# Redesigning a helical minibinder against a Uma2 family endonuclease

A protein surface that mixes hydrophobic side chains with carboxylates and exposed backbone poses a chemical problem. Covering its nonpolar groups is favorable, but polar groups stripped of water need new partners. The site considered here, on a bacterial Uma2 family endonuclease, spreads such a mixture across helices, strands and loops.

Target sequence: METMPALKTKMKMTAVDFYNLPNHGGHHELVKGEIVPMSPAGTQHGKIAMRIGAFMWRYVEEHNLGEVYAAETGFTIEEDPDTVRAPDAAFVARDRIPAEGEPAGFWKIAPDLVVEVVSPFDQIGDVQAKITEYLQAGVRLVWLVEPQTRTVTVYKSLDDVRILLREDTLDGGKVLPGFTLPLANLFR

Starting binder: MTEEEQEEWDAARITANALYAAINLLKIRGHGNKKLAKKLIKEFKEMLEILEKRAEELAEKMR

Structure prediction before any mutation:
């Protein structure tokens, strides 16, 4: 990881170059060919990210809908220059997963559902830019989870957005049919 | 941070997200009146700068 700053100052990095770094570029993302550090997760972030991932995974497995991927899984969502994002959770529908399984390394795919769990120290503008990237890449549903406010913002598209409060129930819409999660259960 | 500051922070974060959604809505669906859409986007971005700065200031108190 200590060699990454020198690489960053010299050239735009590809997803392949990024994956070939020590620890596969761990704790970093690639944004339009530039290495960007990820903030360390706090305990609240980790707890909520684990919970929502577990609720998703349980449902997806029970109904054989596809696969759920945990944090630090890299998805190449834009190329030339390359962008690799590592959402806190992701769902990919069964019919999009190759019969031979997921590729080694970062996957060149926009997941069907992406979950981002934010901390109070994340810059709101940076979070919004990331959401725009996901949706423009073809992600069908984004859940922006903010534990500190106990809210979930649901993006079906950039112009189809709903802010859910503690009393509301998160549903999977067409992407996770039948999935529901009362926010009181998520933020308990 | 005080209870009032926590409520202010919550409101700033939620409002900022709503303003980003409104800006995107105007960019995508504001074609019927481009002058109004551009004006509103500009004003909302100015409001976002205020909200984001205040949210950042309050977040510093959480350390």
């Amino acid at each position: 990881m200590e060699t990454m700053p020198a690489l960053k100052t010299k050239m735009k990095m590809t997803a392949v170059d990024f994956y070939n770094l020590p620890n596969h570029g761990g704790h970093h993302e690639l944004v339009k060919g530039e290495i960007v550090p990820m903030s360390p997760a706090g305990t609240q972030h980790g707890k909520i990210a684990m919970r929502i991932g577990a609720f998703m995974w349980r449902y997806v497995e029970e109904h054989n809908l596809g696969e759920v991927y945990a944090a630090e899984t890299g998805f190449t969502i834009e190329e030339d220059p390359d962008t690799v994002r590592a959402p806190d959770a992701a769902f990919v529908a069964r019919d999009r997963i190759p019969a031979e399984g997921e590729p080694a390394g970062f996957w060149k795919i926009a997941p069907d559902l992406v979950v981002e769990v934010v901390s109070p120290f994340d810059q709101i503008g940076d979070v919004q830019a990331k959401i725009t990237e996901y949706l423009q890449a073809g992600v069908r549903l984004v859940w922006l989870v903010e534990p500190q406010t106990r809210t979930v913002t649901v993006y079906k598209s950039l112009d189809d957005v709903r802010i859910l409060l503690r009393e509301d129930t998160l549903d999977g819409g067409k992407v996770l049919p039948g999935f529901t999660l009362p926010l009181a259960n998520l933020f308990r | 941070m005080t209870e009032e500051e926590q409520e202010e922070w919550d409101a700033a974060r939620i409002t900022a997200n709503a303003l980003y959604a409104a800006i995107n809505l105007l960019k995508i669906r504001g074609h019927g009146n481009k002058k109004l859409a551009k004006k509103l986007i500009k004003e909302f971005k100015e409001m976002l700068e205020i909200l984001e700065k205040r949210a950042e200031e309050l977040a510093e108190k959480m350390r």

The structures of the complexes and the effects on binding were all computed, not measured. The binder was a two-helix protein of 63 residues, so every residue numbered above 100 belongs to the target. Each variant was made from, and compared with, the best design so far, called the template.

## Y20S+E56Y

Y20S+E56Y was a far poorer predicted binder than the starting design and was discarded. On helix 1, Y20 had lain across the target's I124, G125 and Q128, whereas serine reached only Q128. The binder's N17 also lost its hydrogen bond to Q128. On helix 2, Y56 only grazed F121 and Q123, although nearby residues gained contacts. Losing the broad ring at position 20 was a plausible cause, but the replacements were not tested separately.

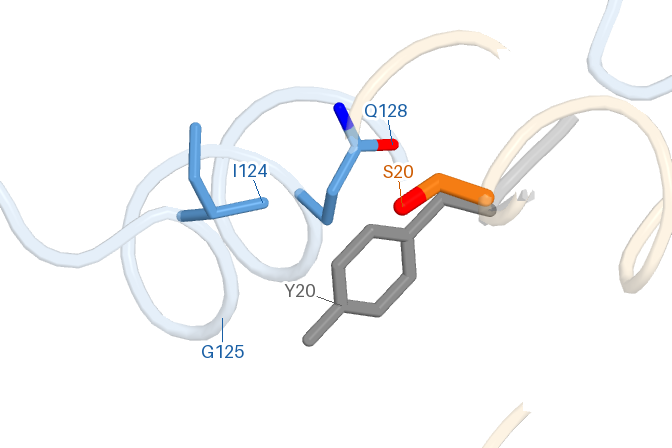
Y20S beside target I124, G125 and Q128, with the old side chain gray, the new one orange and target residues blue. Each close-up shows one of several predicted models, with close polar atoms joined by dashes; some don't hold up in repeat predictions, and the text doesn't count them.

## L25V

With L25V, the modelled interface was essentially unchanged, and the template stayed. Valine rested against the target's D159, which leucine had only brushed, while R13 lost a hydrogen bond to the S119 backbone. A small hydrocarbon probably had little to gain beside this charged loop residue.

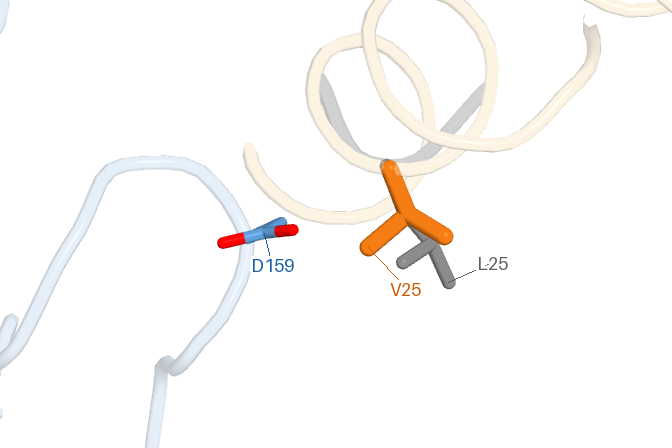
L25V beside target D159.

## E56Q+M62S

The helix 2 pair E56Q+M62S was expected to hurt binding and was not kept. Position 56 remained in marginal contact with the target's Q123. M62 had leaned on P120 and F121, but serine made no steady contact, suggesting that these nonpolar loop residues were better covered by a long hydrophobic side chain.

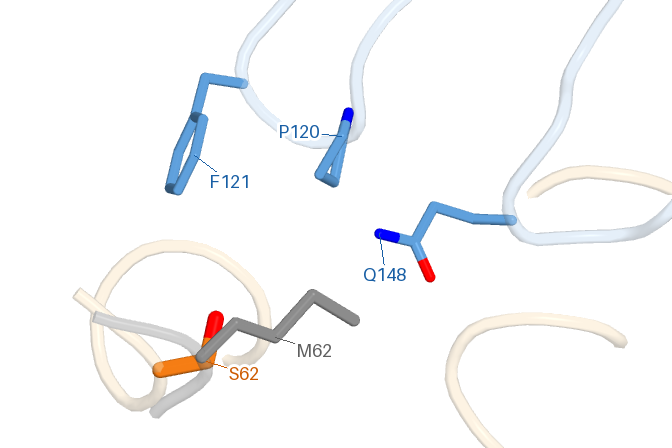
M62S near target P120, F121 and Q148.

## N17V+R63H

The modelled interface improved with N17V+R63H, which became the template. In helix 1, position 17 traded a hydrogen bond to Q128 for packing against the target's I124, T153 and I163. These largely nonpolar neighbors probably suited valine better than an amide. At the C terminus, histidine touched F121 as arginine had. The gain came despite lost contacts between E52 and I124 and between M62 and F121, and this variant alone could not assign it to either replacement.

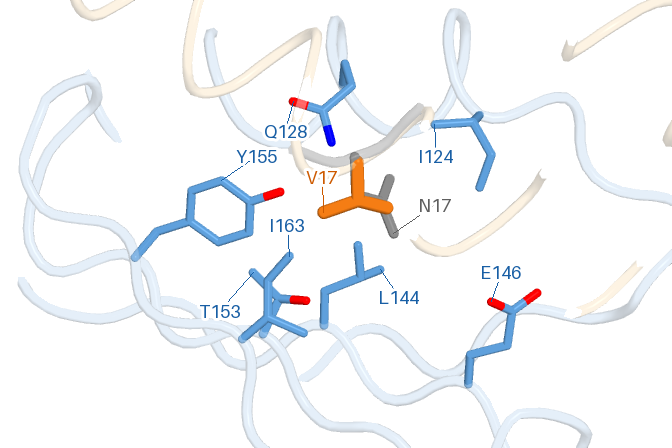
N17V among target I124, Q128, T153 and I163.

## W9M

W9M was neither a better nor a poorer predicted binder, so tryptophan stayed. Methionine, early in helix 1, retained the contacts with the target's P120 and Q148 but let go of T149. New hydrogen bonds, from D10 to Q148 and from R13 to the P120 backbone, may have offset the smaller side chain.

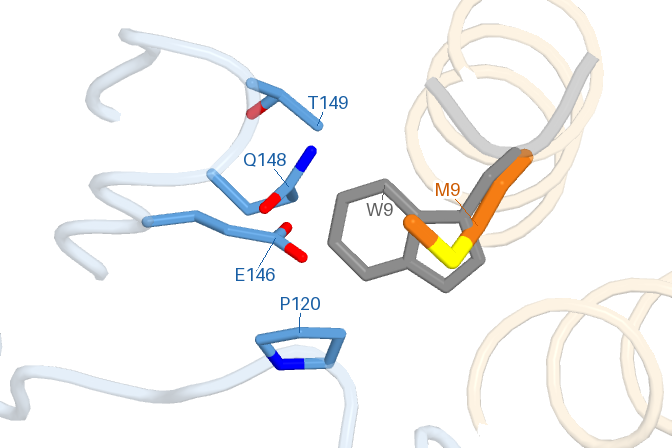
W9M near target P120, Q148 and T149.

## L25K+R29I

With L25K+R29I, the modelled interface deteriorated, and the pair was dropped. K25 gained a hydrogen bond to the backbone of the target's D159, but the salt bridge from R29 to D159 disappeared, and isoleucine found no lasting partner. The binder's I28 also lost touch with L158. The new hydrogen bond apparently did not repay the lost charge pair and packing.

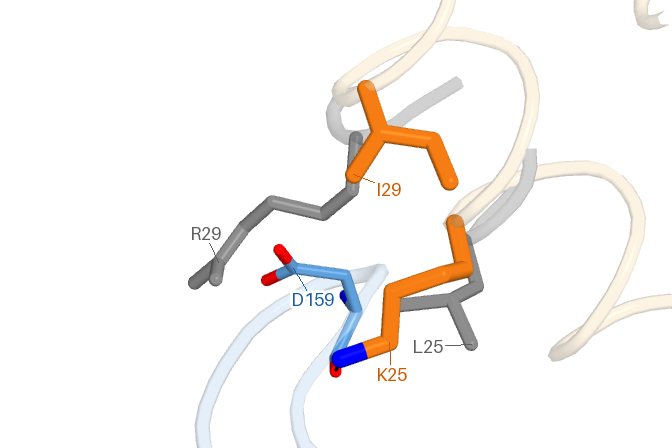
L25K+R29I beside target D159.

## H63R

H63R, restoring the original terminal residue, was expected to help binding and was carried forward. Both side chains lay against the target's F121, so the contacts did not explain the difference, although arginine can interact favorably with an aromatic face. The new template differed from the start only by N17V, which identified valine as the source of the earlier gain.

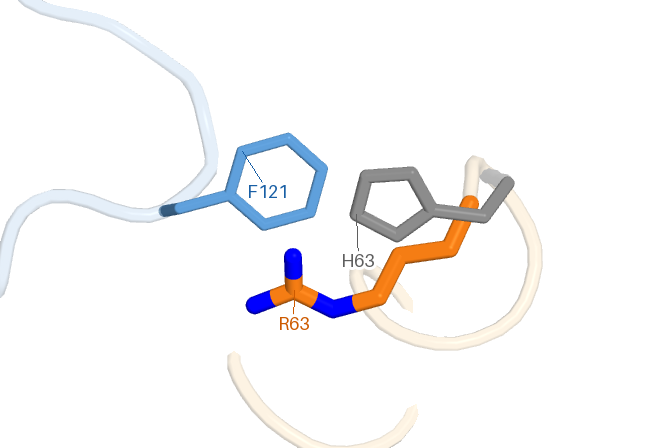
H63R beside target F121.

## R13N

R13N gave a far poorer predicted binder and was rejected. From helix 1, arginine had formed a salt bridge with the target's E146, hydrogen-bonded to the backbone of S119 and D122, and nestled against P120 and I124. Asparagine only skimmed I124 and E146, and the binder's W9 and I14 lost contacts too. A short, neutral amide seemingly lacked both the reach and the charge to satisfy the loop and the carboxylate together.

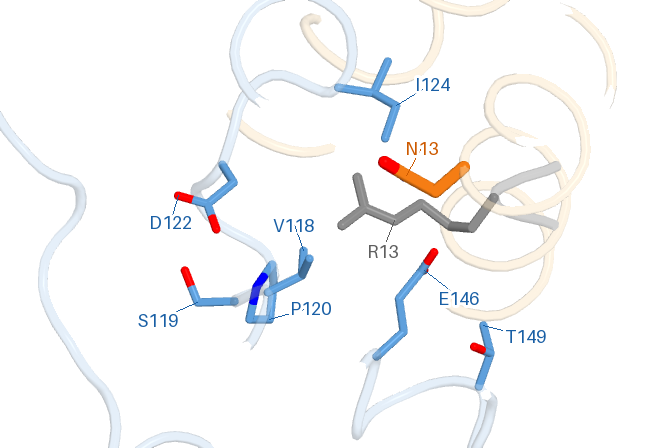
R13N among target S119, P120, D122, I124 and E146.

## Y20R

The modelled interface deteriorated sharply with Y20R, so tyrosine remained. Like serine earlier, arginine kept contact with the target's Q128 but lost I124 and G125. This single replacement suggested that length was no substitute for a flat ring, which can lie close against a helix where glycine leaves room.

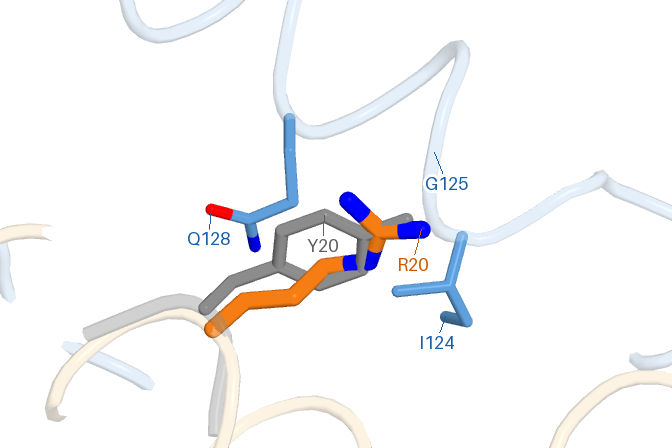
Y20R beside target I124, G125 and Q128.

## R13Y+R63I

R13Y+R63I was expected to hurt binding greatly and was set aside. Y13 still touched the target's I124 and E146, but without the salt bridge or backbone hydrogen bonds. Nearby, I14 lost T151 and I163, and V17 lost I124, while I63 made only a glancing contact with F121. Bulk apparently could not replace arginine's polar interactions at position 13, though the terminal replacement may have shared the blame.

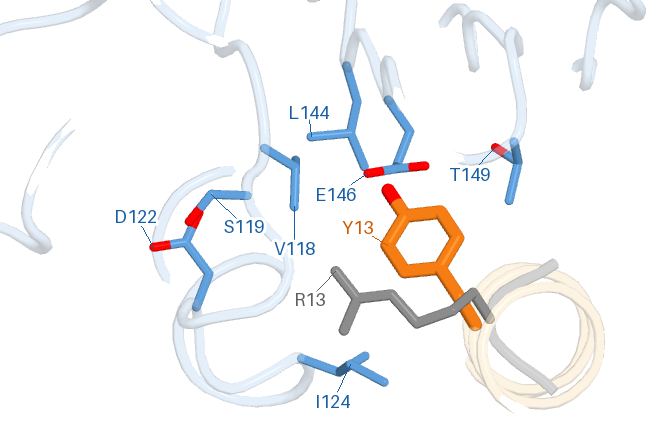
R13Y among target S119, D122, I124 and E146.

## R13A+I14V

The variant R13A+I14V was a much poorer predicted binder, and the template stood. The binder could not be placed reliably on the target, so no new contacts could be read. Alanine lacks the charged group that had engaged E146, making the result consistent with the other R13 replacements, but the part played by I14V was unresolved.

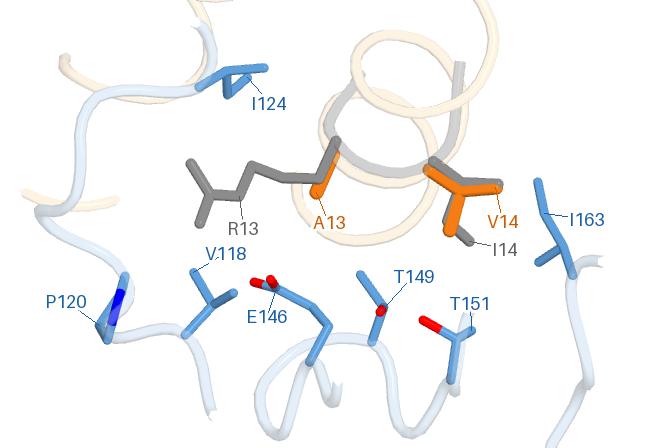
R13A+I14V with target P120, I124, E146, T149, T151 and I163.

## W9F+A16Q

W9F+A16Q was a better predicted binder and became the template. Phenylalanine preserved tryptophan's contacts with the target's P120, Q148 and T149, and glutamine touched I124 as alanine had. The differences lay nearby: Q6 gained hydrogen bonds to the side chain and backbone of Q148, and R13 took over from I14 in touching T149. The smaller ring may have let helix 1 settle differently, but neither replacement could be credited alone.

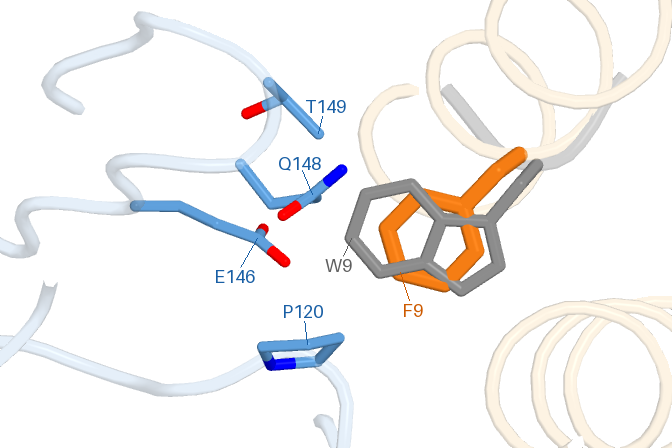
W9F near target P120, Q148 and T149.

## I14V+E56L

I14V+E56L was expected to make little difference and was not adopted. Valine kept the target's I163 but lost T151. Leucine gave up the hydrogen bond and packing that E56 made with Q123 in this template, while R13 gained a hydrogen bond to the P120 backbone. This tolerance suggested that R13A had been the main liability in R13A+I14V.

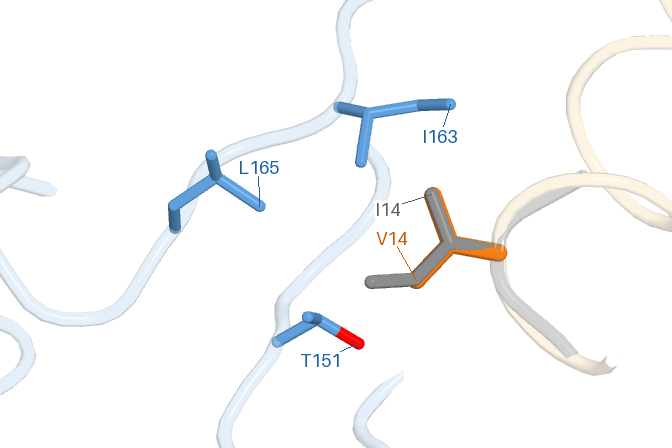
I14V near target T151, I163 and L165.

## F9Y+Y20D

With F9Y+Y20D, the modelled interface deteriorated severely, and neither replacement was retained. Y9 met the same target residues as phenylalanine, whereas D20 lost I124 and G125 and kept only Q128. This repeated the pattern of serine and arginine, pointing to position 20 as the likelier cause, although a cost from the new hydroxyl at position 9 could not be excluded.

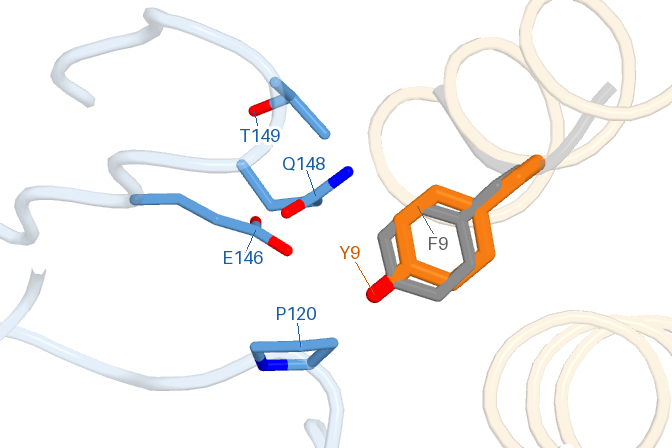
F9Y near target P120, Q148 and T149.

## F9L

F9L produced a poorer predicted binder, so phenylalanine was kept. Leucine lost the target's T149 and scarcely reached P120 and Q148. Despite some gains nearby, Q6 lost its bond to the Q148 backbone, R13 lost T149 and I14 lost I163. Since methionine had been tolerated in an earlier template, firm contact with P120 and Q148 seemed to matter more than aromaticity itself.

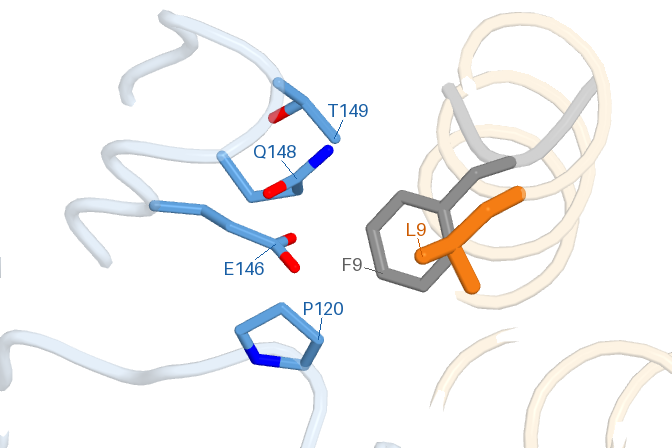
F9L near target P120, Q148 and T149.

## The resulting design

The best design overall carried W9F+A16Q+N17V. It was a far better predicted binder than the start, with a confidently modelled interface.

Final sequence: MTEEEQEEFDAARITQVALYAAINLLKIRGHGNKKLAKKLIKEFKEMLEILEKRAEELAEKMR

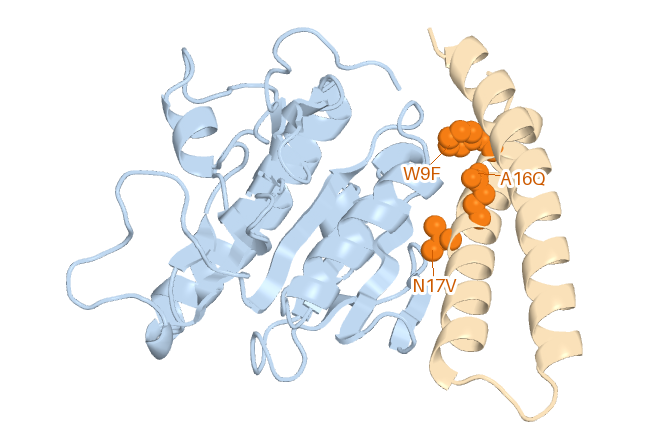
The final complex, with the target pale blue, the binder pale orange and the side chains of W9F+A16Q+N17V as orange spheres.

## What the predictions favor

The predictions favor an interface carried by helix 1, above all by positions 13 and 20. Arginine at 13 pairs with the target's E146 and bonds to the S119 and D122 backbone, while tyrosine at 20 covers I124, G125 and Q128. Between them, position 17 prefers nonpolar valine to asparagine against I124, T153 and I163. Position 9 calls for a hydrophobic side chain that reaches P120 and Q148, and the best combination tried had phenylalanine there with glutamine at 16.

At the edges, the predictions favor arginine over histidine at 63 beside F121. Less certainly, since the evidence came from paired replacements, they favor arginine at 29 opposite D159 and methionine at 62 against P120. Positions 14, 25 and 56 allow some latitude. The changes to avoid are removing the arginine at 13, exchanging the ring at 20 for a small or charged side chain, and placing leucine at 9.